Engineer: An isoleucine stands out near the tip of our target, PTS sugar transporter subunit IIA, just after a long run of aspartates. The target reads: MNGIVVVGHNHFAEGVVSAGEMILGPQEHVKYVCLTEGVDAFSKQLNETLDEAFGKYDSVVVLADAKGGTPFNQSLRYKLENAKDNMYIVAGVNLPLLMELALRLGEDDIEKVLADVIATGQSSIELESVEDDDDDDDDIV

Our starting minibinder, 92 residues long, is: SSALTEEQRGALERFRTARKFMNHAFKVRIGRLAGDAGDEAEARKVIREHPELTAEYIAKLRAVLERFKALSGSPDDKAEMDRLFEKVSRKQ

Structure prediction before any mutation:
Amino acid sequence: MNGIVVVGHNHFAEGVVSAGEMILGPQEHVKYVCLTEGVDAFSKQLNETLDEAFGKYDSVVVLADAKGGTPFNQSLRYKLENAKDNMYIVAGVNLPLLMELALRLGEDDIEKVLADVIATGQSSIELESVEDDDDDDDDIV
Amino acid sequence: SSALTEEQRGALERFRTARKFMNHAFKVRIGRLAGDAGDEAEARKVIREHPELTAEYIAKLRAVLERFKALSGSPDDKAEMDRLFEKVSRKQ
């Protein structure tokens, strides 16, 4: 029921999506748009991708590499200019954030899902710990 | 076998990675329900009171398991994936 569009500088968005597909398999509801050739080309591709996603899904989550960058700002521009109340934009995406969101989409409370997913992405940035090494094969809550 | 593709040879490692990510995400979700001061006892209570969360987690992990088993060309790697999954599902 929900689409995901990853956006970022250079090949960042393609790379994050590729890594997620390596681990989870193909995710048809996940697309990407790369800023490689300048703002006008990016905006055209972004608008086409978002228009297609809103033709297929009830809501769309945009995952941007960095807050305040061109990919983020152009996504926000699209949301505001088209009054997309069902569009959500998250900055600072990493691979765990993308993967958890991809597995959670289809749930009714998208804002609760996004809060959980953001927390997963944030807590996945860790200095290594010997504790995790000991428990990996046996560990669950 | 010597004819395995890189993707086939890597299936076990990728399943291990997926399992670690999904386990971490599950712990985060349980921890958020247990609250800021949530200790292990409160986390266990959340799990007992919300069996649907564990069932959902196990179902999603099973889907990932089946994908990587289908890709793998190694019976030993498939057995190890099953072992890792059974450890998770039995503890729930």

Analyst: All structures and binding effects here are computed predictions, with no experimental measurement behind them.

Engineer: Binder V28 rests against target A119 and T120, and binder F68 against target I23. If we make V28I/F68V, do we lose affinity?

Analyst: Yes, predicted affinity falls, so the starting design remains our best, the incumbent. No reliable pose emerges, and neither change can be blamed individually.

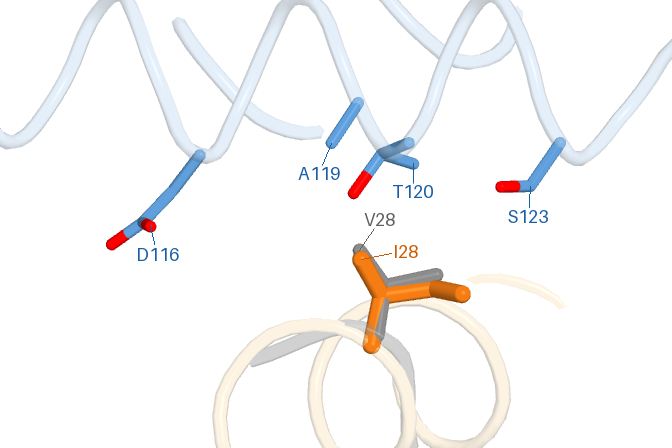
V28I near target D116, A119, T120 and S123, with the old side chain gray, the new orange and target residues blue. The close-ups each come from a single predicted structure, whose polar contacts are dashed; the text counts only contacts that most of the models share.

Engineer: R14, on our first helix, touches target M22. True or false: R14M would cost some binding.

Analyst: False; predicted binding improves, making this the incumbent. Methionine probably suits that nonpolar neighbor better. Elsewhere, our K27 gains a hydrogen bond to target D139's backbone, and our E40 and A43 reach target V141.

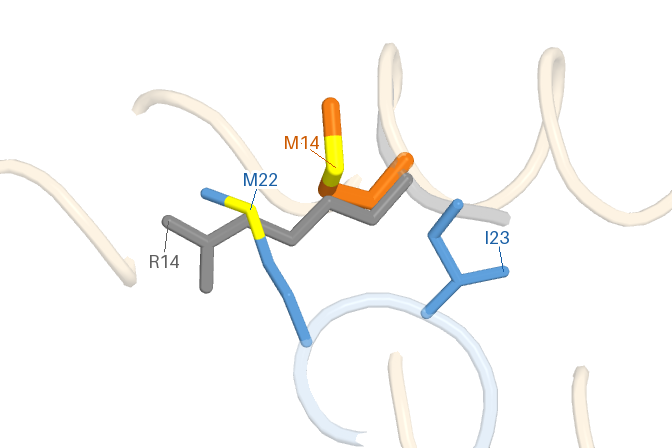
R14M beside target M22 and I23.

Engineer: Our M14 touches target M22, and our F21 covers target P96, M99, E100 and L103. Would M14R/F21I bind less well than the incumbent?

Analyst: No, about as well in the model, and the incumbent stays. R14 still meets target M22, while I21 keeps only P96 and M99. Since arginine was poorer at 14, isoleucine may be compensating.

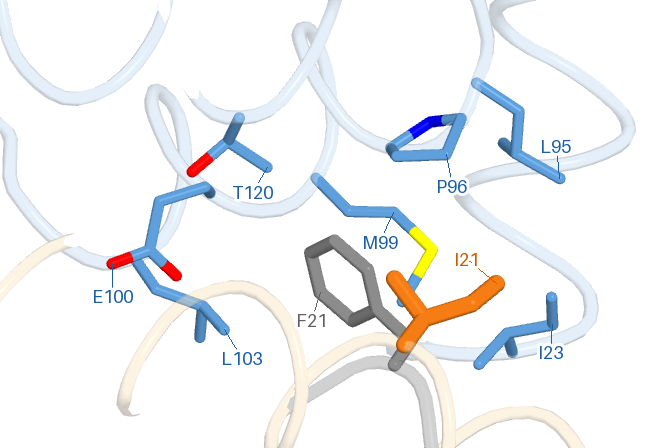
F21I among target P96, M99, E100 and L103.

Engineer: Our Y57 lies against target I140. Is binding preserved, improved, or reduced following M14R/Y57F, with the same reversion beside target M22?

Analyst: Reduced, by prediction. Both positions keep their partners, but our A43 loses target V141 and our I47 loses target I140. The reversion alone could explain the decline.

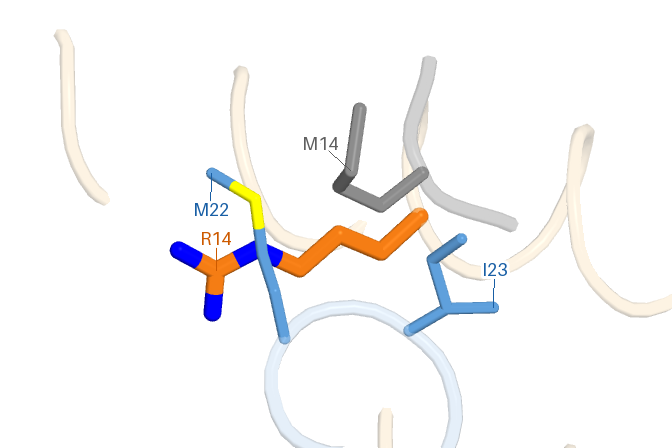
M14R beside target M22 and I23.

Engineer: Our K27 hydrogen-bonds to the target backbone at D136 and D139. Our R67 does so at M22, also touching L24 and G25. If we make K27R/R67T, do we lose affinity?

Analyst: Yes, predicted affinity falls sharply, with no dependable pose. Threonine may be too short, or arginine may fit the target's tail poorly.

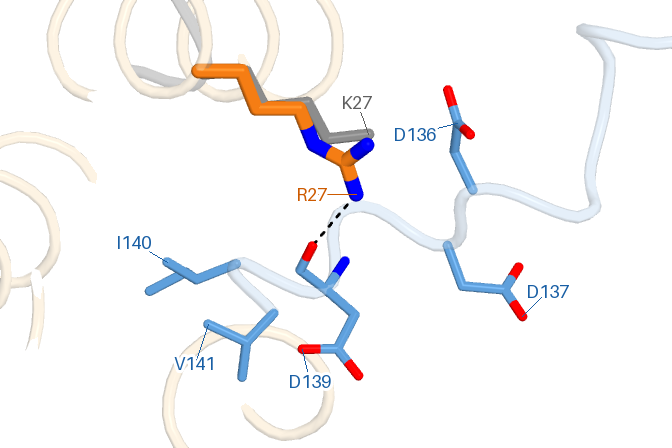
K27R with target D136, D137, D139, I140 and V141.

Engineer: True or false: R67Y alone, replacing that same backbone-bonding arginine, would cost binding.

Analyst: True, the model loses binding. Y67 contacts target G25 and P26 but drops the hydrogen bond, a plausible cause. Our K91 reaches target V141, while our K27, E40 and A43 lose tail contacts.

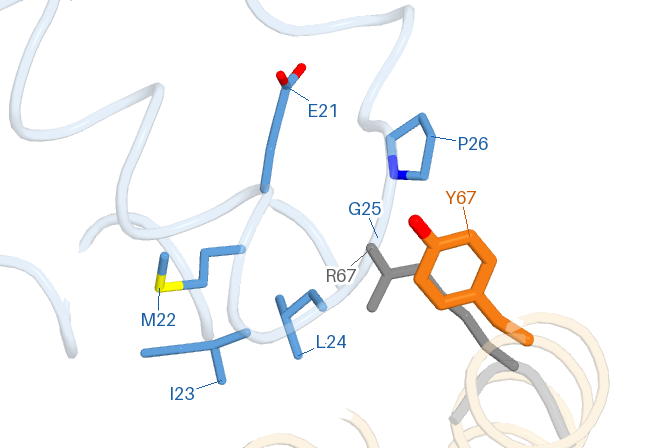
R67Y along target E21 through P26.

Engineer: E40, on our second helix, touches target V141. Would E40K bind less well than the incumbent?

Analyst: No, it is predicted to bind about as well, and we keep E40. Lysine only grazes V141, suggesting that contact matters little.

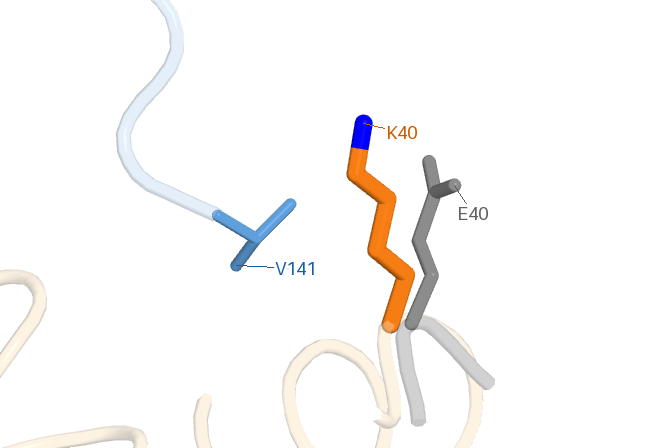
E40K near target V141.

Engineer: Our K20 forms salt bridges with target D134 and D137, and our R67 still bonds to target M22. Is binding preserved, improved, or reduced following K20H/R67Y?

Analyst: Reduced, in the prediction. H20 hydrogen-bonds to target D135, and Y67 again meets target G25 and P26. R67Y already hurt alone, so histidine need not be responsible.

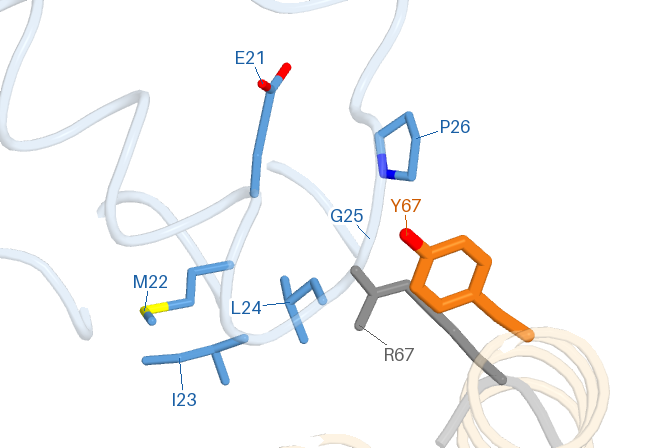
R67Y beside target M22, L24, G25 and P26.

Engineer: Take that salt-bridging K20 again, plus our F21 on the patch around target M99. If we make K20H/F21I, do we lose affinity?

Analyst: No, we gain predicted affinity and a new incumbent. H20 hydrogen-bonds to target D137, and I21 sits against target P96 and M99. Our M14 adds target I23, though our K27 loses its D139 bond. The smaller isoleucine may fit better, but neither change is tested alone.

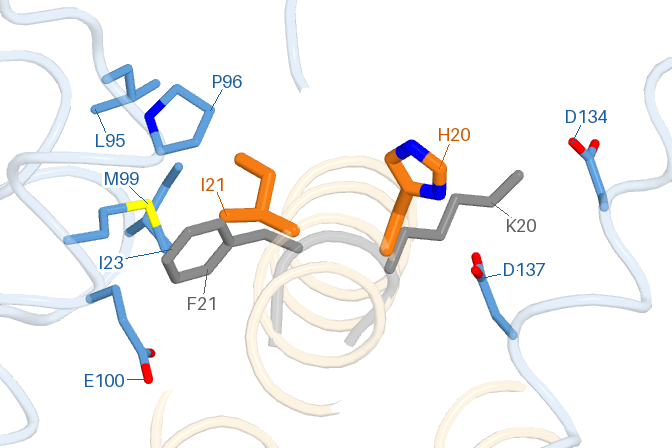
K20H/F21I with target P96, M99, D134 and D137.

Engineer: Our R19 engages target D137 and D138, our M22 touches target L103, and our E40 and A43 meet target V141. True or false: R19M/M22Q/E40M/A43V would cost binding.

Analyst: True, much of the predicted binding goes, and the pose is uncertain. Losing R19's salt bridge or putting polar glutamine against leucine could contribute.

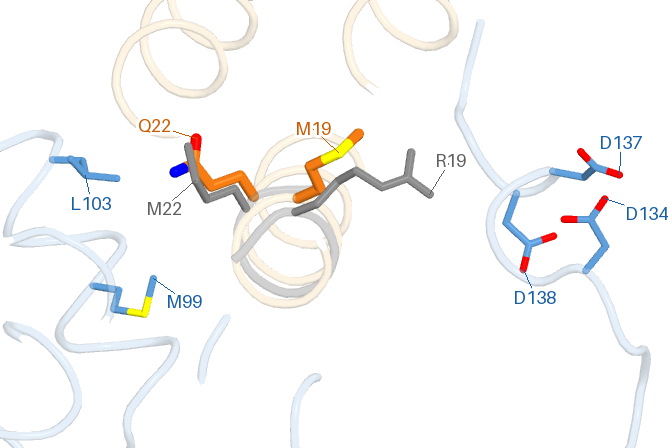
R19M/M22Q near target M99, L103, D137 and D138.

Engineer: Our R29 pairs with target E107, and our K60 bonds to target L103's backbone. Our L33 skims target K112, and our A43 touches target V141. Would R29Q/L33V/A43I/K60L bind less well?

Analyst: Yes, far less well by prediction, with no trustworthy placement. Removing both a salt bridge and a backbone bond is a possible reason.

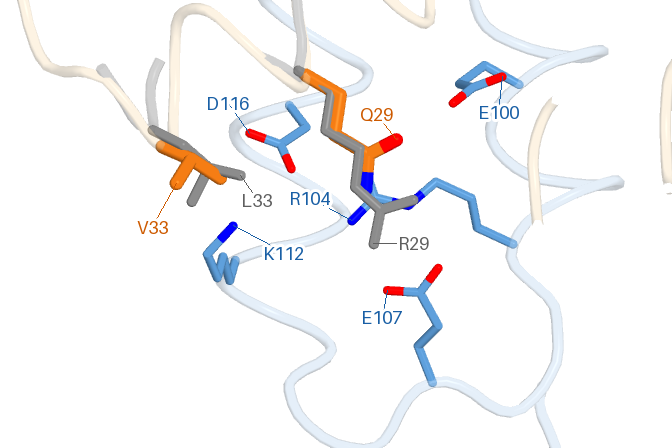
R29Q/L33V overlaid on the earlier pose, near target R104, E107 and K112.

Engineer: Our G31 has no stable target partner, while our E40 touches V141. Is binding preserved, improved, or reduced following G31Q/E40K?

Analyst: Preserved in the model, so the incumbent stands. Neither new side chain holds a target contact, which probably explains the tolerance.

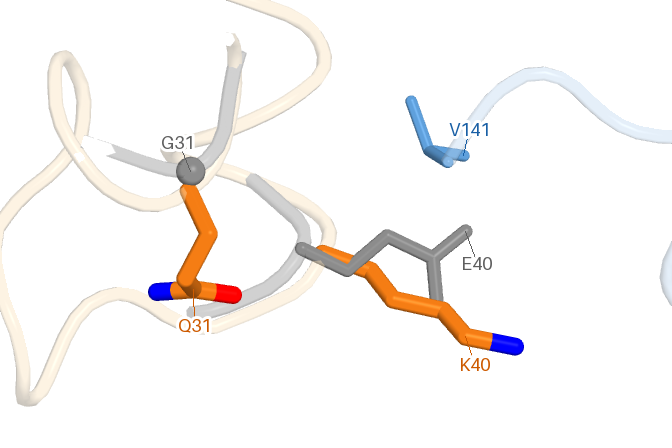
G31Q/E40K with target V141.

Engineer: Besides E40 on target V141, our R67 now bonds to the target backbone from E21 to I23, our F68 touches target I23, and our loop residue S72 has no regular partner. If we make E40K/R67Y/F68Q/S72A, do we lose affinity?

Analyst: No, predicted affinity rises, and all four enter the incumbent. Q68 hydrogen-bonds to the backbone of target M22 and I23, while Y67 covers target L24, G25 and P26. K40 and A72 make little or no contact, and our K27 regains its D139 bond. Glutamine may take over arginine's backbone bonding, making the previously costly tyrosine acceptable.

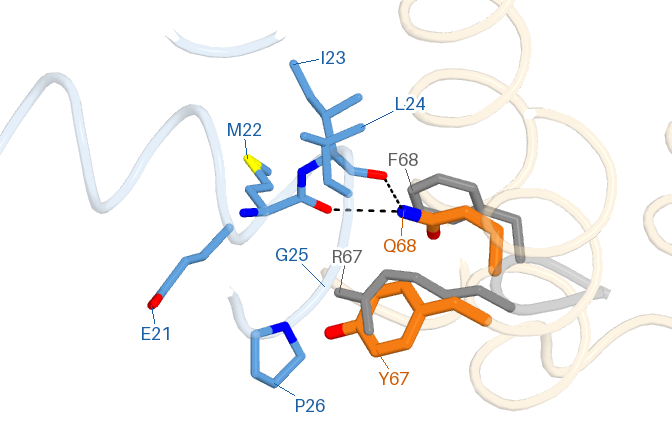
R67Y/F68Q along target E21 through P26.

Engineer: True or false: Q68M, replacing the glutamine that makes those backbone bonds, would cost binding.

Analyst: True, modelled binding is lost. Methionine touches target I23 but lacks the amide, so this round supports a role for those hydrogen bonds.

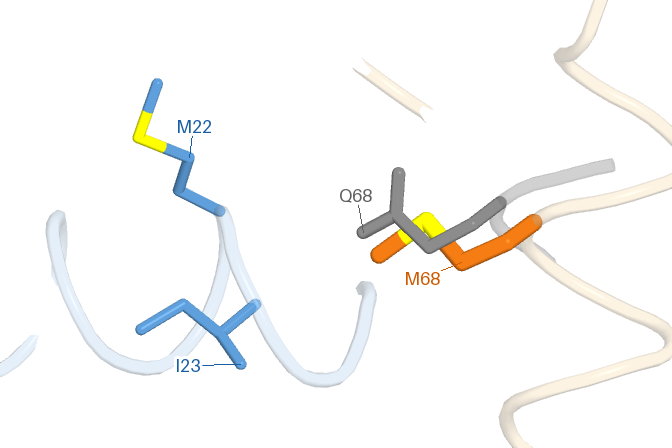
Q68M beside target M22 and I23.

Engineer: Our R29 bridges to target E107 but also lies against positively charged target R104. Would R29S bind less well than the incumbent?

Analyst: Yes, far less well in the prediction. Serine finds no lasting contact, and the binder sits differently. Arginine's reach and salt bridge apparently outweigh the nearby repulsion.

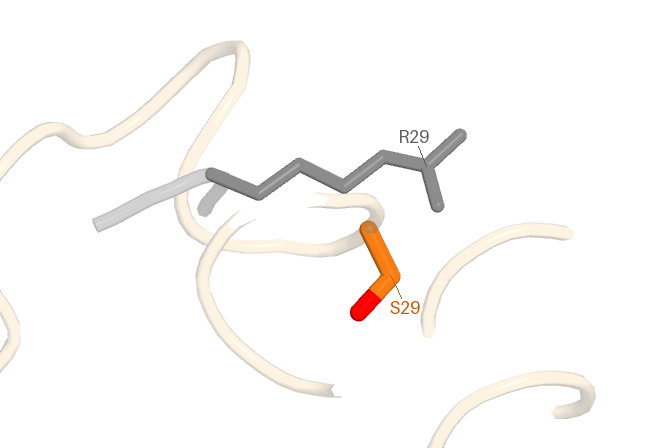
R29S, with the old binder overlaid on the new pose.

Engineer: Our M14 touches target M22 and I23, and our R19 holds target D137 and D138. Our Q92 meets target I140, while our A37 has no consistent partner. Is binding preserved, improved, or reduced following M14N/R19A/A37S/Q92L?

Analyst: Reduced, as computed. N14 keeps only target M22, A19 brushes target V141, and S37 and L92 hold nothing. Our H20 and N23 also lose their bonds to target D137. Both weaker nonpolar packing and a looser tail may contribute.

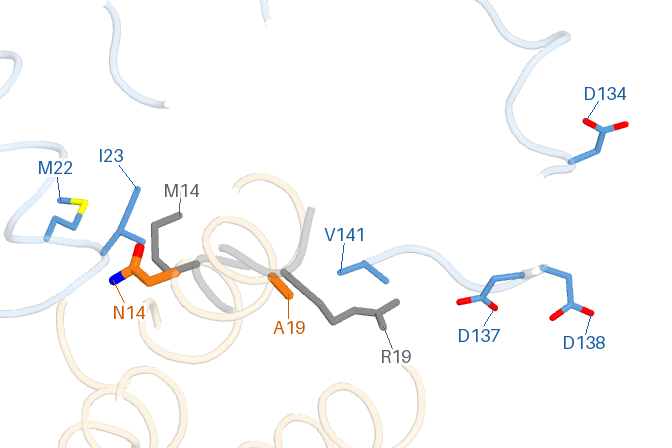
M14N/R19A with target M22, I23, D137, D138 and V141.

Engineer: Our K27 bonds to the tail's backbone and touches target I140 and V141, while our K91 pairs with target D139. If we make K27M/K91R, do we lose affinity?

Analyst: Yes, expected affinity falls. M27 disengages, R91 only skims the aspartates, and our R19 loses target D137 and D138. Methionine cannot donate lysine's hydrogen bonds, a likely factor, though either change could matter.

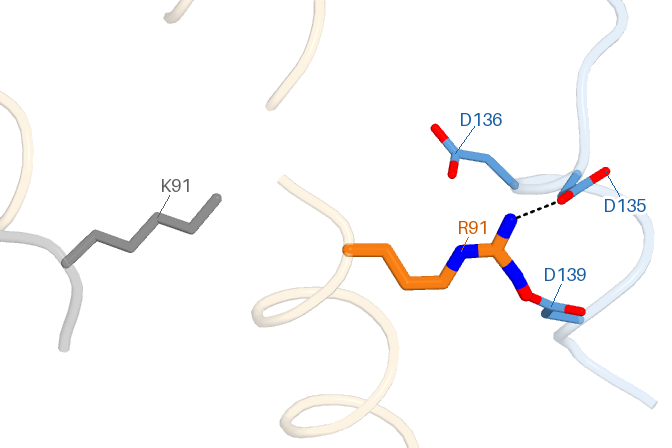
K91R near target D135, D136 and D139, with the old binder overlaid on the new pose.

Engineer: Our A18 scarcely reaches target I23 and M99, and our T54 touches target I140. True or false: A18I/T54E would cost binding.

Analyst: True, and the predicted loss is large. I18 contacts target I23, L24 and M99, but our T17 loses target I23, our R19 loses target D137, and E54 hardly meets I140. Isoleucine may crowd the interface, or the acidic tail may repel glutamate.

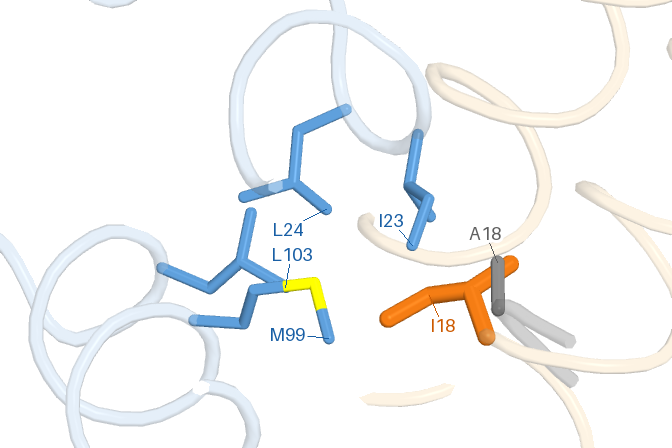
A18I among target I23, L24, M99 and L103.

Engineer: Which design comes out best?

Analyst: The one carrying R14M/K20H/F21I/E40K/R67Y/F68Q/S72A, which has a confidently modelled interface and is predicted to bind far better than the start: SSALTEEQRGALEMFRTARHIMNHAFKVRIGRLAGDAGDKAEARKVIREHPELTAEYIAKLRAVLEYQKALAGSPDDKAEMDRLFEKVSRKQ

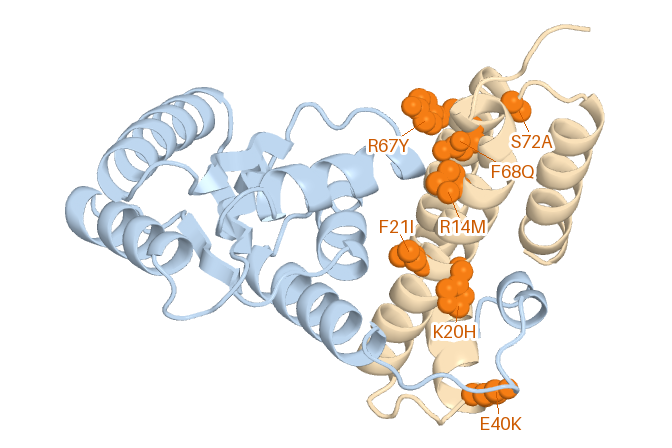
The final complex, target pale blue and binder pale orange, with side chains that differ from the start as orange spheres.

Engineer: What does this target want from a binder?

Analyst: The predictions favor a first helix with nonpolar side chains on the target's nonpolar patches: M14 against target M22 and I23, I21 against P96 and M99, and binder M22 against L103. They also favor a long, positive R29 reaching target E107. On the third helix, Q68 supplies an amide for the target backbone, with Y67 covering the adjoining loop.

The acidic tail appears to want positive or hydrogen-bonding partners at binder 19, 20, 27 and 91, and packing around its I140 and V141, though that evidence comes mostly from combined changes. Binder 31 and 40 tolerate glutamine and lysine, respectively.

The predictions argue against shortening R29, or replacing R67 without another backbone donor nearby. Less certainly, they disfavor extra bulk at 18 and negative charge at 54.